# Mutating a nanobody against a NETI motif-containing protein

The surface that this nanobody covered on its target, a NETI motif-containing protein, ran from a helix onto neighbouring strands. It mixed leucines and a proline with charged side chains of both signs. None of the binders was made or assayed, and all structures and binding effects were computed.

Target sequence: MSKKNKGKNQGDKLLKKRFTVGDEETLDQCLDRMKREGYTPIRRTEQPIFRETANGPECIGRQCVLEGKLILSKGEQ

Starting nanobody: QVQLQESGGGLVQPGGSLRLSCAASGFILLYFYMYWVRQAPEKGLEWVSTIGPFEGRTYYKDSVKGRFTVSRDNAKNTLYLQMNSLKPEDAAQYYCAREDLGSHSRFYIAYRGQGTQVTVSS

Co-folded model of the target and the binder:
Amino acid sequence: MSKKNKGKNQGDKLLKKRFTVGDEETLDQCLDRMKREGYTPIRRTEQPIFRETANGPECIGRQCVLEGKLILSKGEQ
Amino acid sequence: QVQLQESGGGLVQPGGSLRLSCAASGFILLYFYMYWVRQAPEKGLEWVSTIGPFEGRTYYKDSVKGRFTVSRDNAKNTLYLQMNSLKPEDAAQYYCAREDLGSHSRFYIAYRGQGTQVTVSS
Repeated sequence: MSKKNKGKNQGDKLLKKRFTVGDEETLDQCLDRMKREGYTPIRRTEQPIFRETANGPECIGRQCVLEGKLILSKGEQ
Repeated sequence: QVQLQESGGGLVQPGGSLRLSCAASGFILLYFYMYWVRQAPEKGLEWVSTIGPFEGRTYYKDSVKGRFTVSRDNAKNTLYLQMNSLKPEDAAQYYCAREDLGSHSRFYIAYRGQGTQVTVSS
């Protein structure tokens, strides 16, 4: 509980991070969340979602995944 | 508030050209799949072109390949469709559209503008 990431934000944060758009989240909301966490979007991919059924895996939708690049200090735009 | 406004339609002769514009507000075009679709009288909505996010890969219906070019200007947040060598079968109301991903939707068009009319007559 008391263990915090006390390192530099850049040193403790991934320079690139993947953000998955949740089922109850819009792409716009995910983009806002990325900005709040200090990331700017640089790539977008779509991944199929599968669920096991009696007939094997079935595609039930697609998942949007955004790759974010960490906004470095002082040079934020 | 997602808004799309198409412009640039008009009357042209076969073989002519038009450039359609789609001004977008309320979102950043770069991050979304964007589409041009059209609807001719007595026909359903027909996909014409797609431009993807970021790298901006483009895709075209076979019948317009080599004649139409989709592009965008990210600084103006505006989508374009350059239409060359127009044919009578290209006459339609043209719409730009943005995807919307619902929890159970794959990829469907949820936002579009009011459209702009393209008429091709000899």

Numbering is sequential along each chain, with no antibody scheme. Each candidate was built on the best design so far, called the reference, and its mutations were carried forward only if it improved on that design.

## The target strands and the middle of CDR3

The first mutation, Y33G, removed a CDR1 ring that lay against target R44 and E46. Carrying it, the binder formed a weaker predicted interaction than the reference. No reliable pose emerged. Glycine has no side chain to cover those residues, so lost packing was a plausible cause.

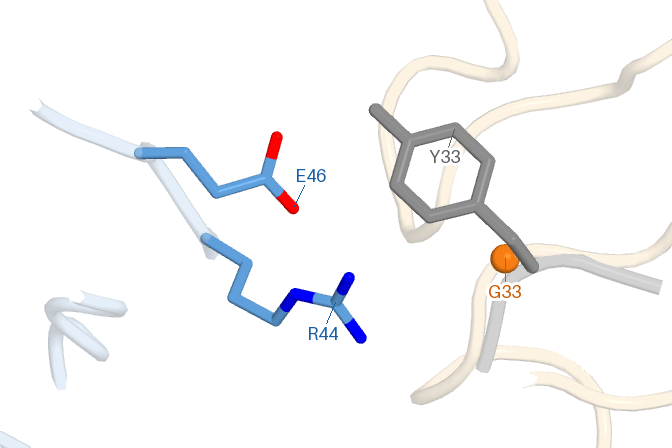
Y33G, with the old side chain in gray, the new residue in orange and target R44 and E46 in blue. Dashes in these pictures mark polar contacts in a single prediction; the text follows the consensus of the predictions, so the two can differ.

S103G and R106W came together in CDR3, where the serine had rested on target D23 and the arginine had grazed target C59, I60 and G61. Relative to the reference, the pair strengthened the modelled association, and both were kept. G103 had no stable partner and W106 only brushed target R62, so the contacts did not explain the gain, and neither mutation could be credited alone.

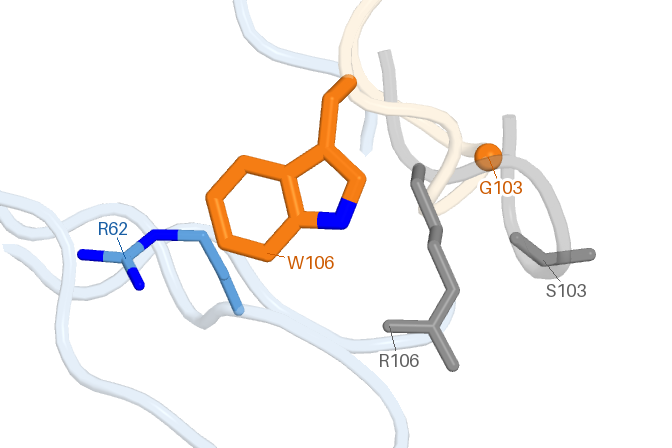
S103G and R106W near target R62, with the old binder laid onto the new pose.

## The target helix and the surrounding binder loops

R98H replaced the CDR3 arginine that formed a salt bridge with target D28. This mutation was expected to lower affinity sharply. The candidate could not be placed with confidence. Histidine is shorter and mostly neutral, so it probably could not sustain the charge pair.

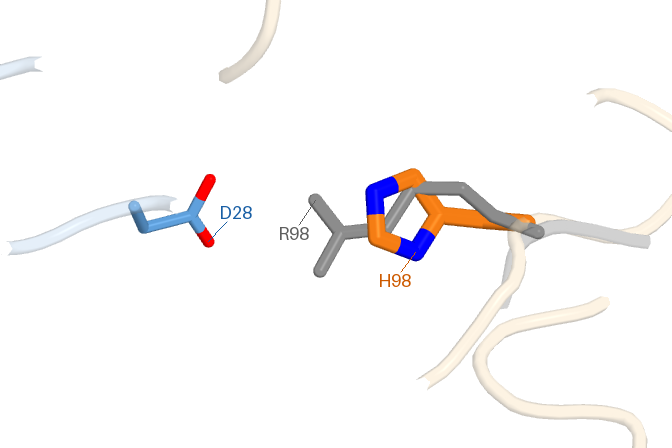
R98H beside target D28.

R98K put a different positive side chain opposite the same target D28. It left the binder's predicted hold looser than the reference's. Lysine still made the salt bridge, which suggested that charge alone was insufficient. Arginine's flat guanidinium group can donate paired hydrogen bonds to a carboxylate, and that geometry may have mattered.

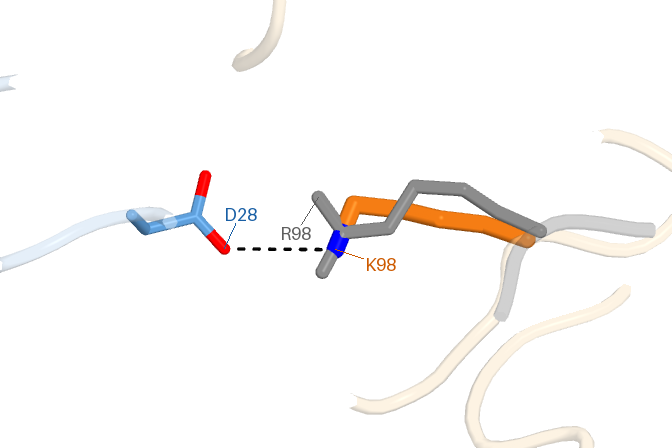
R98K and target D28.

Y31I changed a CDR1 tyrosine that sat against target L31 and P41 and made a backbone hydrogen bond to target R44. The bottom line was much poorer predicted binding, with no dependable pose. Isoleucine is hydrophobic, but its short, branched shape probably could not replace a broad ring.

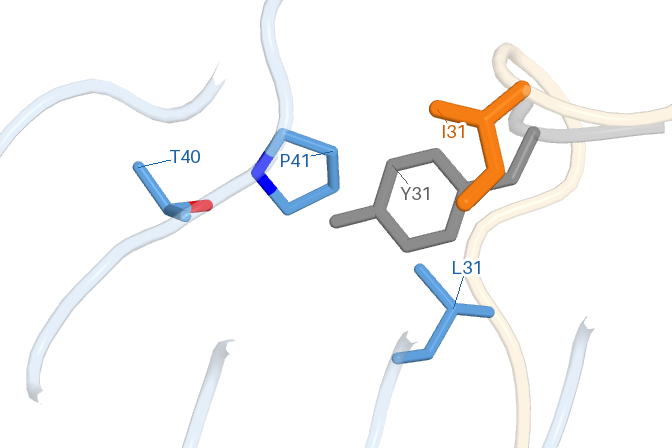
Y31I with target L31, T40 and P41.

Next door, F32Y added a hydroxyl to the ring nestled against target L27, D28 and L31. With it, the binder formed a weaker computed interaction than the reference, and its placement was uncertain. A hydroxyl is costly to bury without a good partner, which may have counted against it beside the leucines.

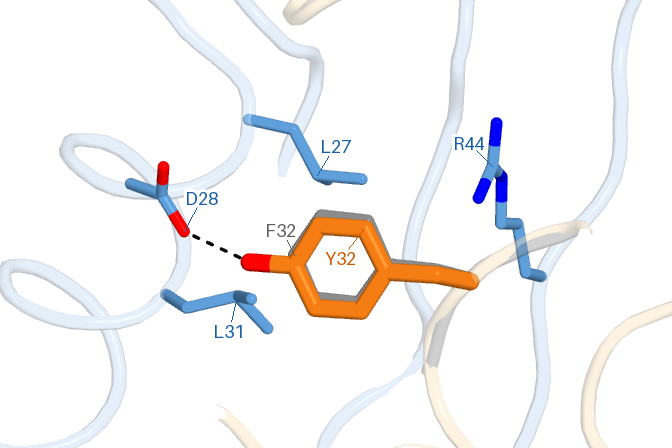
F32Y among target L27, D28, L31 and R44.

In CDR3, H104Y replaced a histidine that had no lasting contact with the target. Relative to the reference, it did not appreciably alter the predicted association and was not kept. The tyrosine merely skimmed target R62, apparently too lightly to matter.

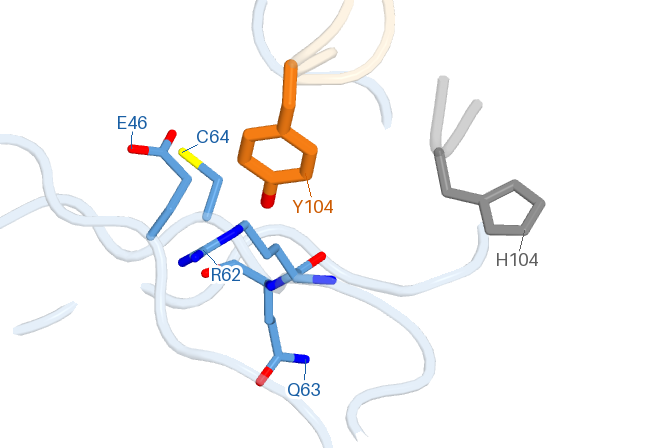
H104Y near target E46, R62, Q63 and C64, with the old binder laid onto the new pose.

F32L exchanged the ring on target L27, D28 and L31 for an aliphatic side chain. It was expected to lower affinity greatly, and no convincing pose was found. Taken with F32Y, this suggested that the helix suited a flat, nonpolar ring, and that losing the ring cost more than adding a hydroxyl.

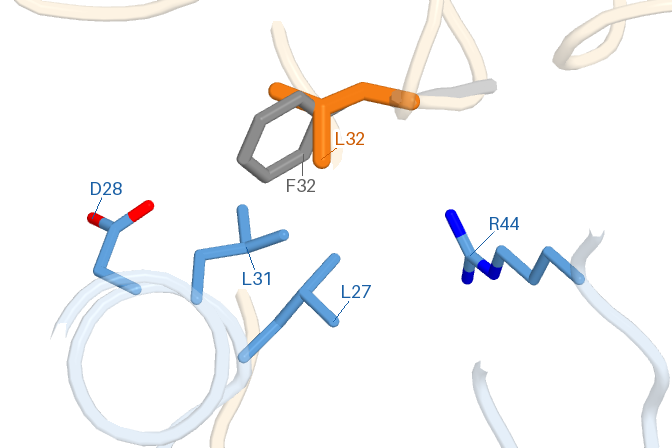
F32L with target L27, D28, L31 and R44.

Y31D and W106D put aspartates in place of the tyrosine on target L31 and P41 and the tryptophan just touching target R62. They left the modelled hold far looser, without a trustworthy pose. A charge on the nonpolar patch was a likely liability, although the two mutations' effects could not be separated.

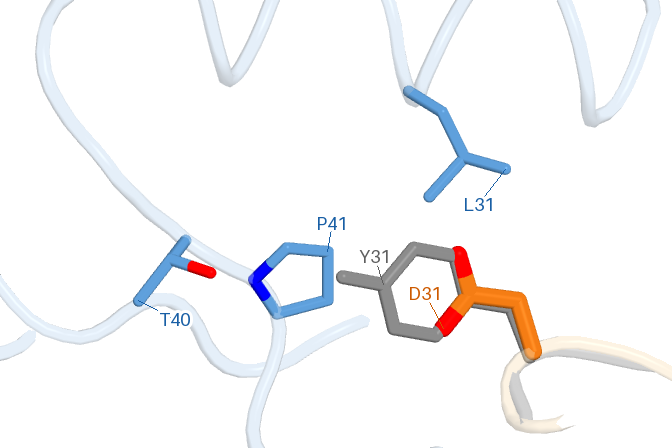
Y31D near target L31, T40 and P41, with the variant laid onto the earlier design's pose.

R98Y traded the arginine paired with target D28 for an aromatic residue. The prediction came down to far poorer binding. The pose was unresolved, but as with histidine, a ring without a firm positive charge seemed a poor partner for the aspartate.

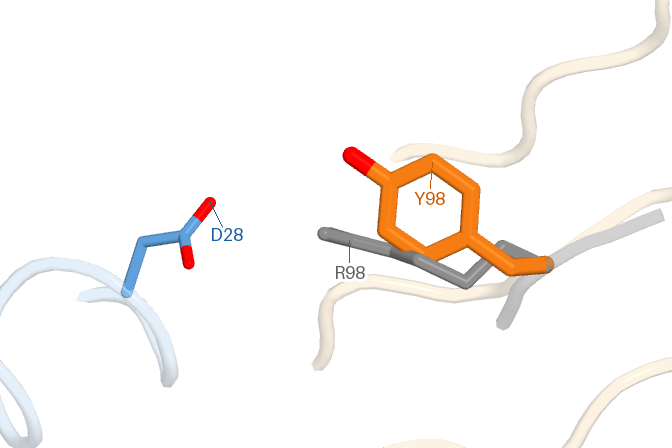
R98Y opposite target D28.

## CDR3 between the target loop and strands

G102R added a long side chain at a CDR3 position with no consistent target contact. Carrying it, the binder formed a far stronger predicted interaction, and this candidate became the reference. R102 lay against target T26, while binder H104 gained a hydrogen bond to target D23 and packing against target I49 and Q63. The arginine made no salt bridge, so replacing a flexible glycine may have helped largely by settling CDR3 into a better arrangement.

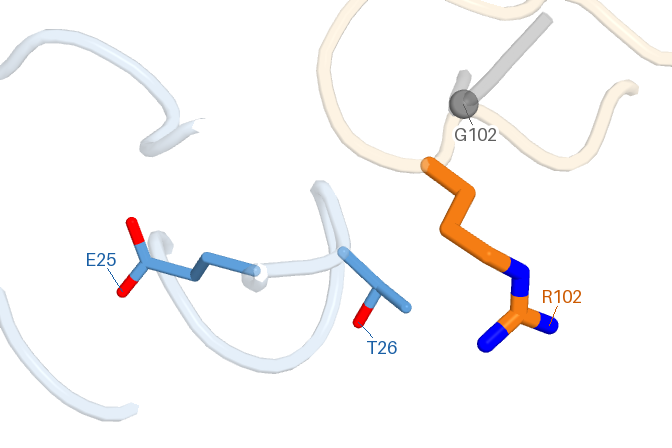
G102R beside target E25 and T26.

H104R then replaced the histidine newly engaged with target D23, I49 and Q63. Relative to the reference, the computed association hardly changed, so histidine stayed. Arginine formed a salt bridge with D23 and kept I49 but lost Q63, perhaps an even trade.

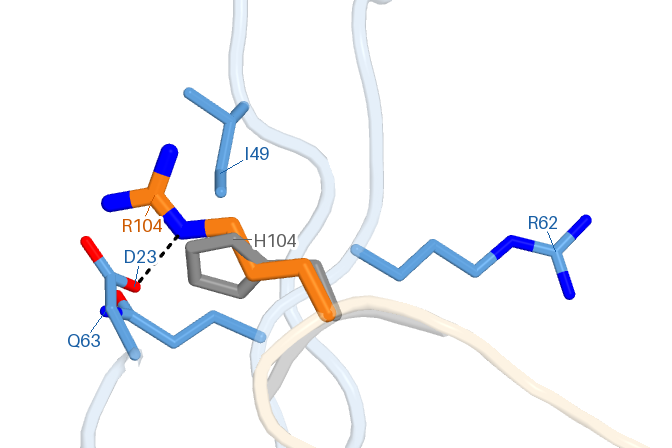
H104R with target D23, I49, R62 and Q63.

Y33R and W106R replaced two binder aromatics. In this reference, Y33 leaned on target R44, and W106 on target E46, R62 and C64. The pair was expected to lower affinity. Each arginine formed a salt bridge with E46 but also sat close to the positive R44, and binder H104 lost its contact with target Q63. Repulsion and lost packing probably outweighed the new bridges.

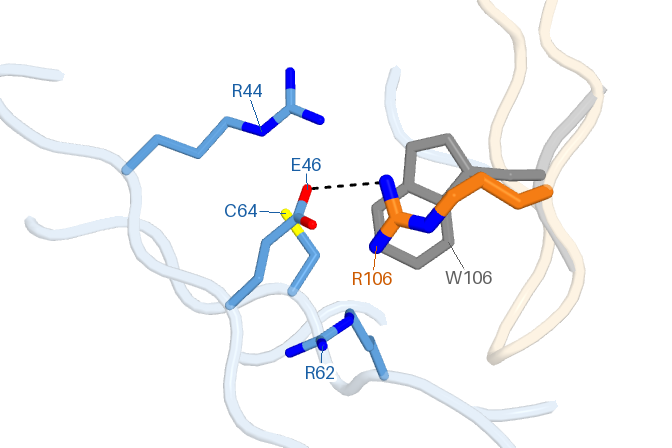
W106R among target R44, E46, R62 and C64.

L101Y and G103N altered two CDR3 residues bonded to the target backbone. L101 made a main-chain hydrogen bond with target L27 and touched both L27 and C64, while G103 made one with target E25. Together, the mutations left the predicted hold looser.

Y101 contacted target V21, L27 and C64, but both backbone bonds disappeared and N103 found no steady partner. Binder R102 also lost target T26, and binder H104 lost its bond to target D23. The bulkier pair may have displaced the loop, at a cost not repaid by ending the like-charge contact between binder D100 and target D28.

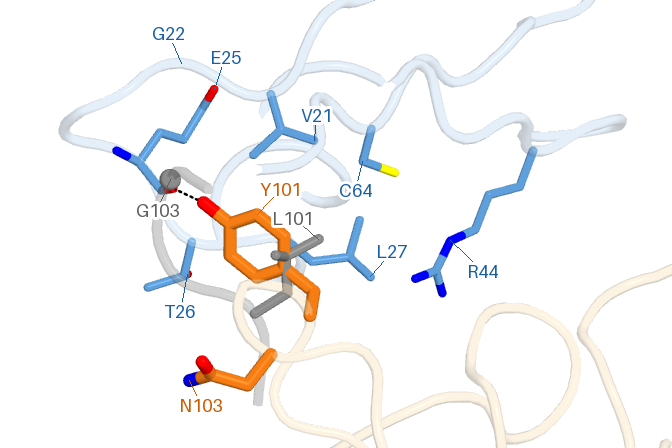
L101Y and G103N with target V21, E25, T26, L27 and C64.

R98Y and R102S removed the arginines that met target D28 and T26, respectively. The bottom line was much poorer modelled binding, with no secure pose. R98Y alone had already been very damaging in an earlier reference, so this candidate said little about serine at 102.

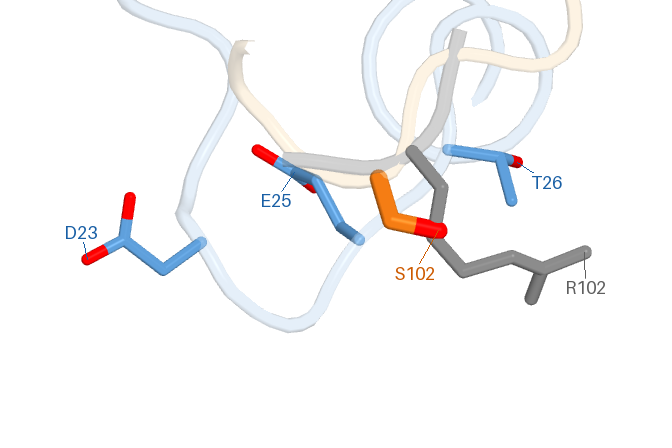
R102S near target D23, E25 and T26.

R98K and H104K placed lysines where arginine had paired with target D28 and histidine had met target D23, I49 and Q63. Carrying both, the binder formed a weaker predicted interaction than the reference. K98 kept its salt bridge. K104 formed one with D23, touched target I49 and R62, and made a main-chain hydrogen bond with R62. Given its earlier result alone, R98K was the likelier cause of the loss.

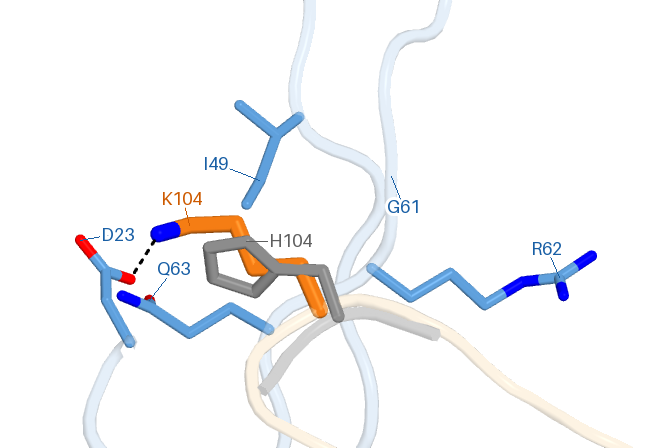
H104K with target D23, I49, G61, R62 and Q63.

Further along CDR3, Y108P replaced a tyrosine with no persistent target contact. Relative to the reference, it strengthened the predicted association and was carried forward. Proline had no steady contact either, but binder H104 gained packing against target R62. Because proline restricts the backbone, the benefit may have come indirectly through loop shape.

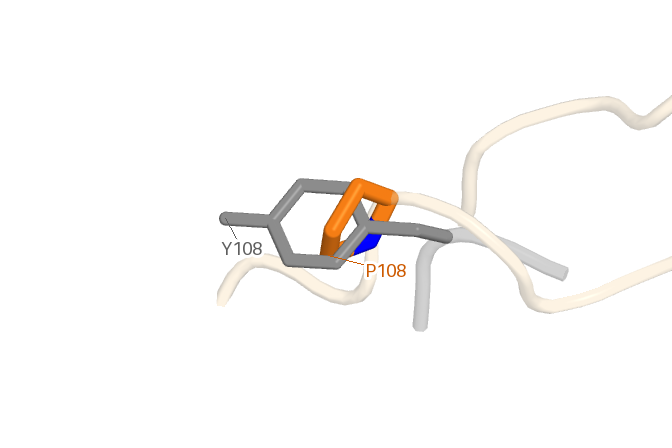
Y108P, with no target residue close enough to be drawn.

H104R was tried again in this new background, where histidine hydrogen-bonded to target D23, lay against target I49 and R62, and shared a backbone bond with R62. It was expected to leave affinity essentially intact and was not adopted. Arginine made a salt bridge with D23 and retained I49 but gave up the R62 contacts, so gains and losses again seemed to cancel.

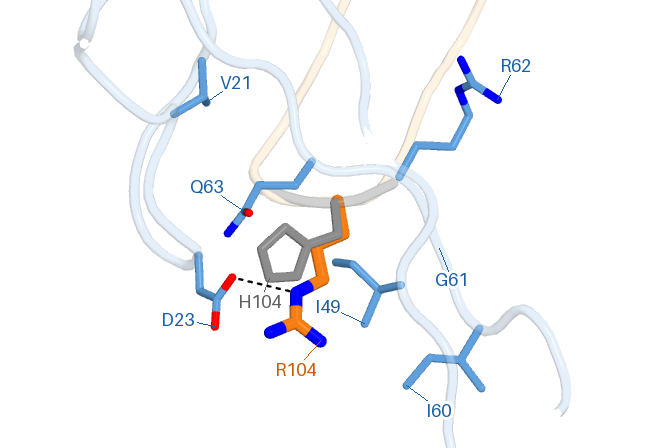
H104R with target residues including D23, I49, R62 and Q63.

## What this target wants from a binder

The best design carried G102R, S103G, R106W and Y108P. It was predicted to bind far better than the starting nanobody, and its interface was modelled with confidence.

Final sequence: QVQLQESGGGLVQPGGSLRLSCAASGFILLYFYMYWVRQAPEKGLEWVSTIGPFEGRTYYKDSVKGRFTVSRDNAKNTLYLQMNSLKPEDAAQYYCAREDLRGHSWFPIAYRGQGTQVTVSS

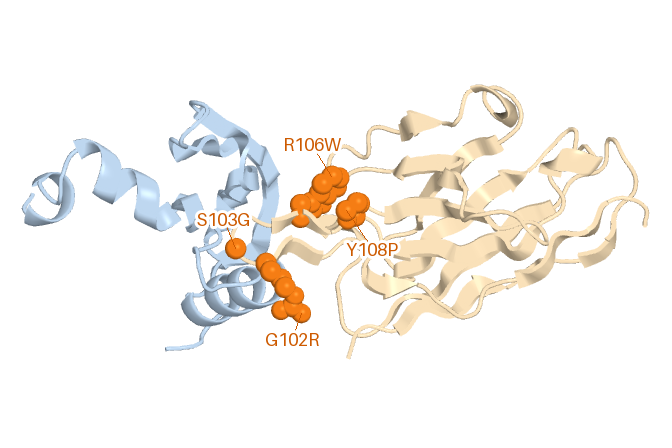
The whole final complex, with the target pale blue, the binder pale orange and side chains that differ from the start as orange spheres.

The predictions favored aromatic residues in CDR1: Y31 on target L31 and P41, F32 on the helix, and Y33 on target R44. They also favored arginine at binder position 98 opposite target D28, where even lysine fell short. Binder P53, F54 and E99 all met target R44, the last through a salt bridge, but they were never varied.

In CDR3, the favored arrangement had L101 and G103 bonded to the target backbone, arginine at 102 against target T26, and proline at 108, possibly shaping the loop. Position 104 accepted histidine or arginine as a partner for target D23. Tryptophan at 106 was retained, although its own contribution was never isolated.

The predictions argued against removing the CDR1 rings, adding a hydroxyl to binder F32 or replacing binder R98. With less certainty, since the mutations came in pairs, they also disfavored extra bulk at binder positions 101 and 103, and positive charges that reached target E46 only by crowding target R44.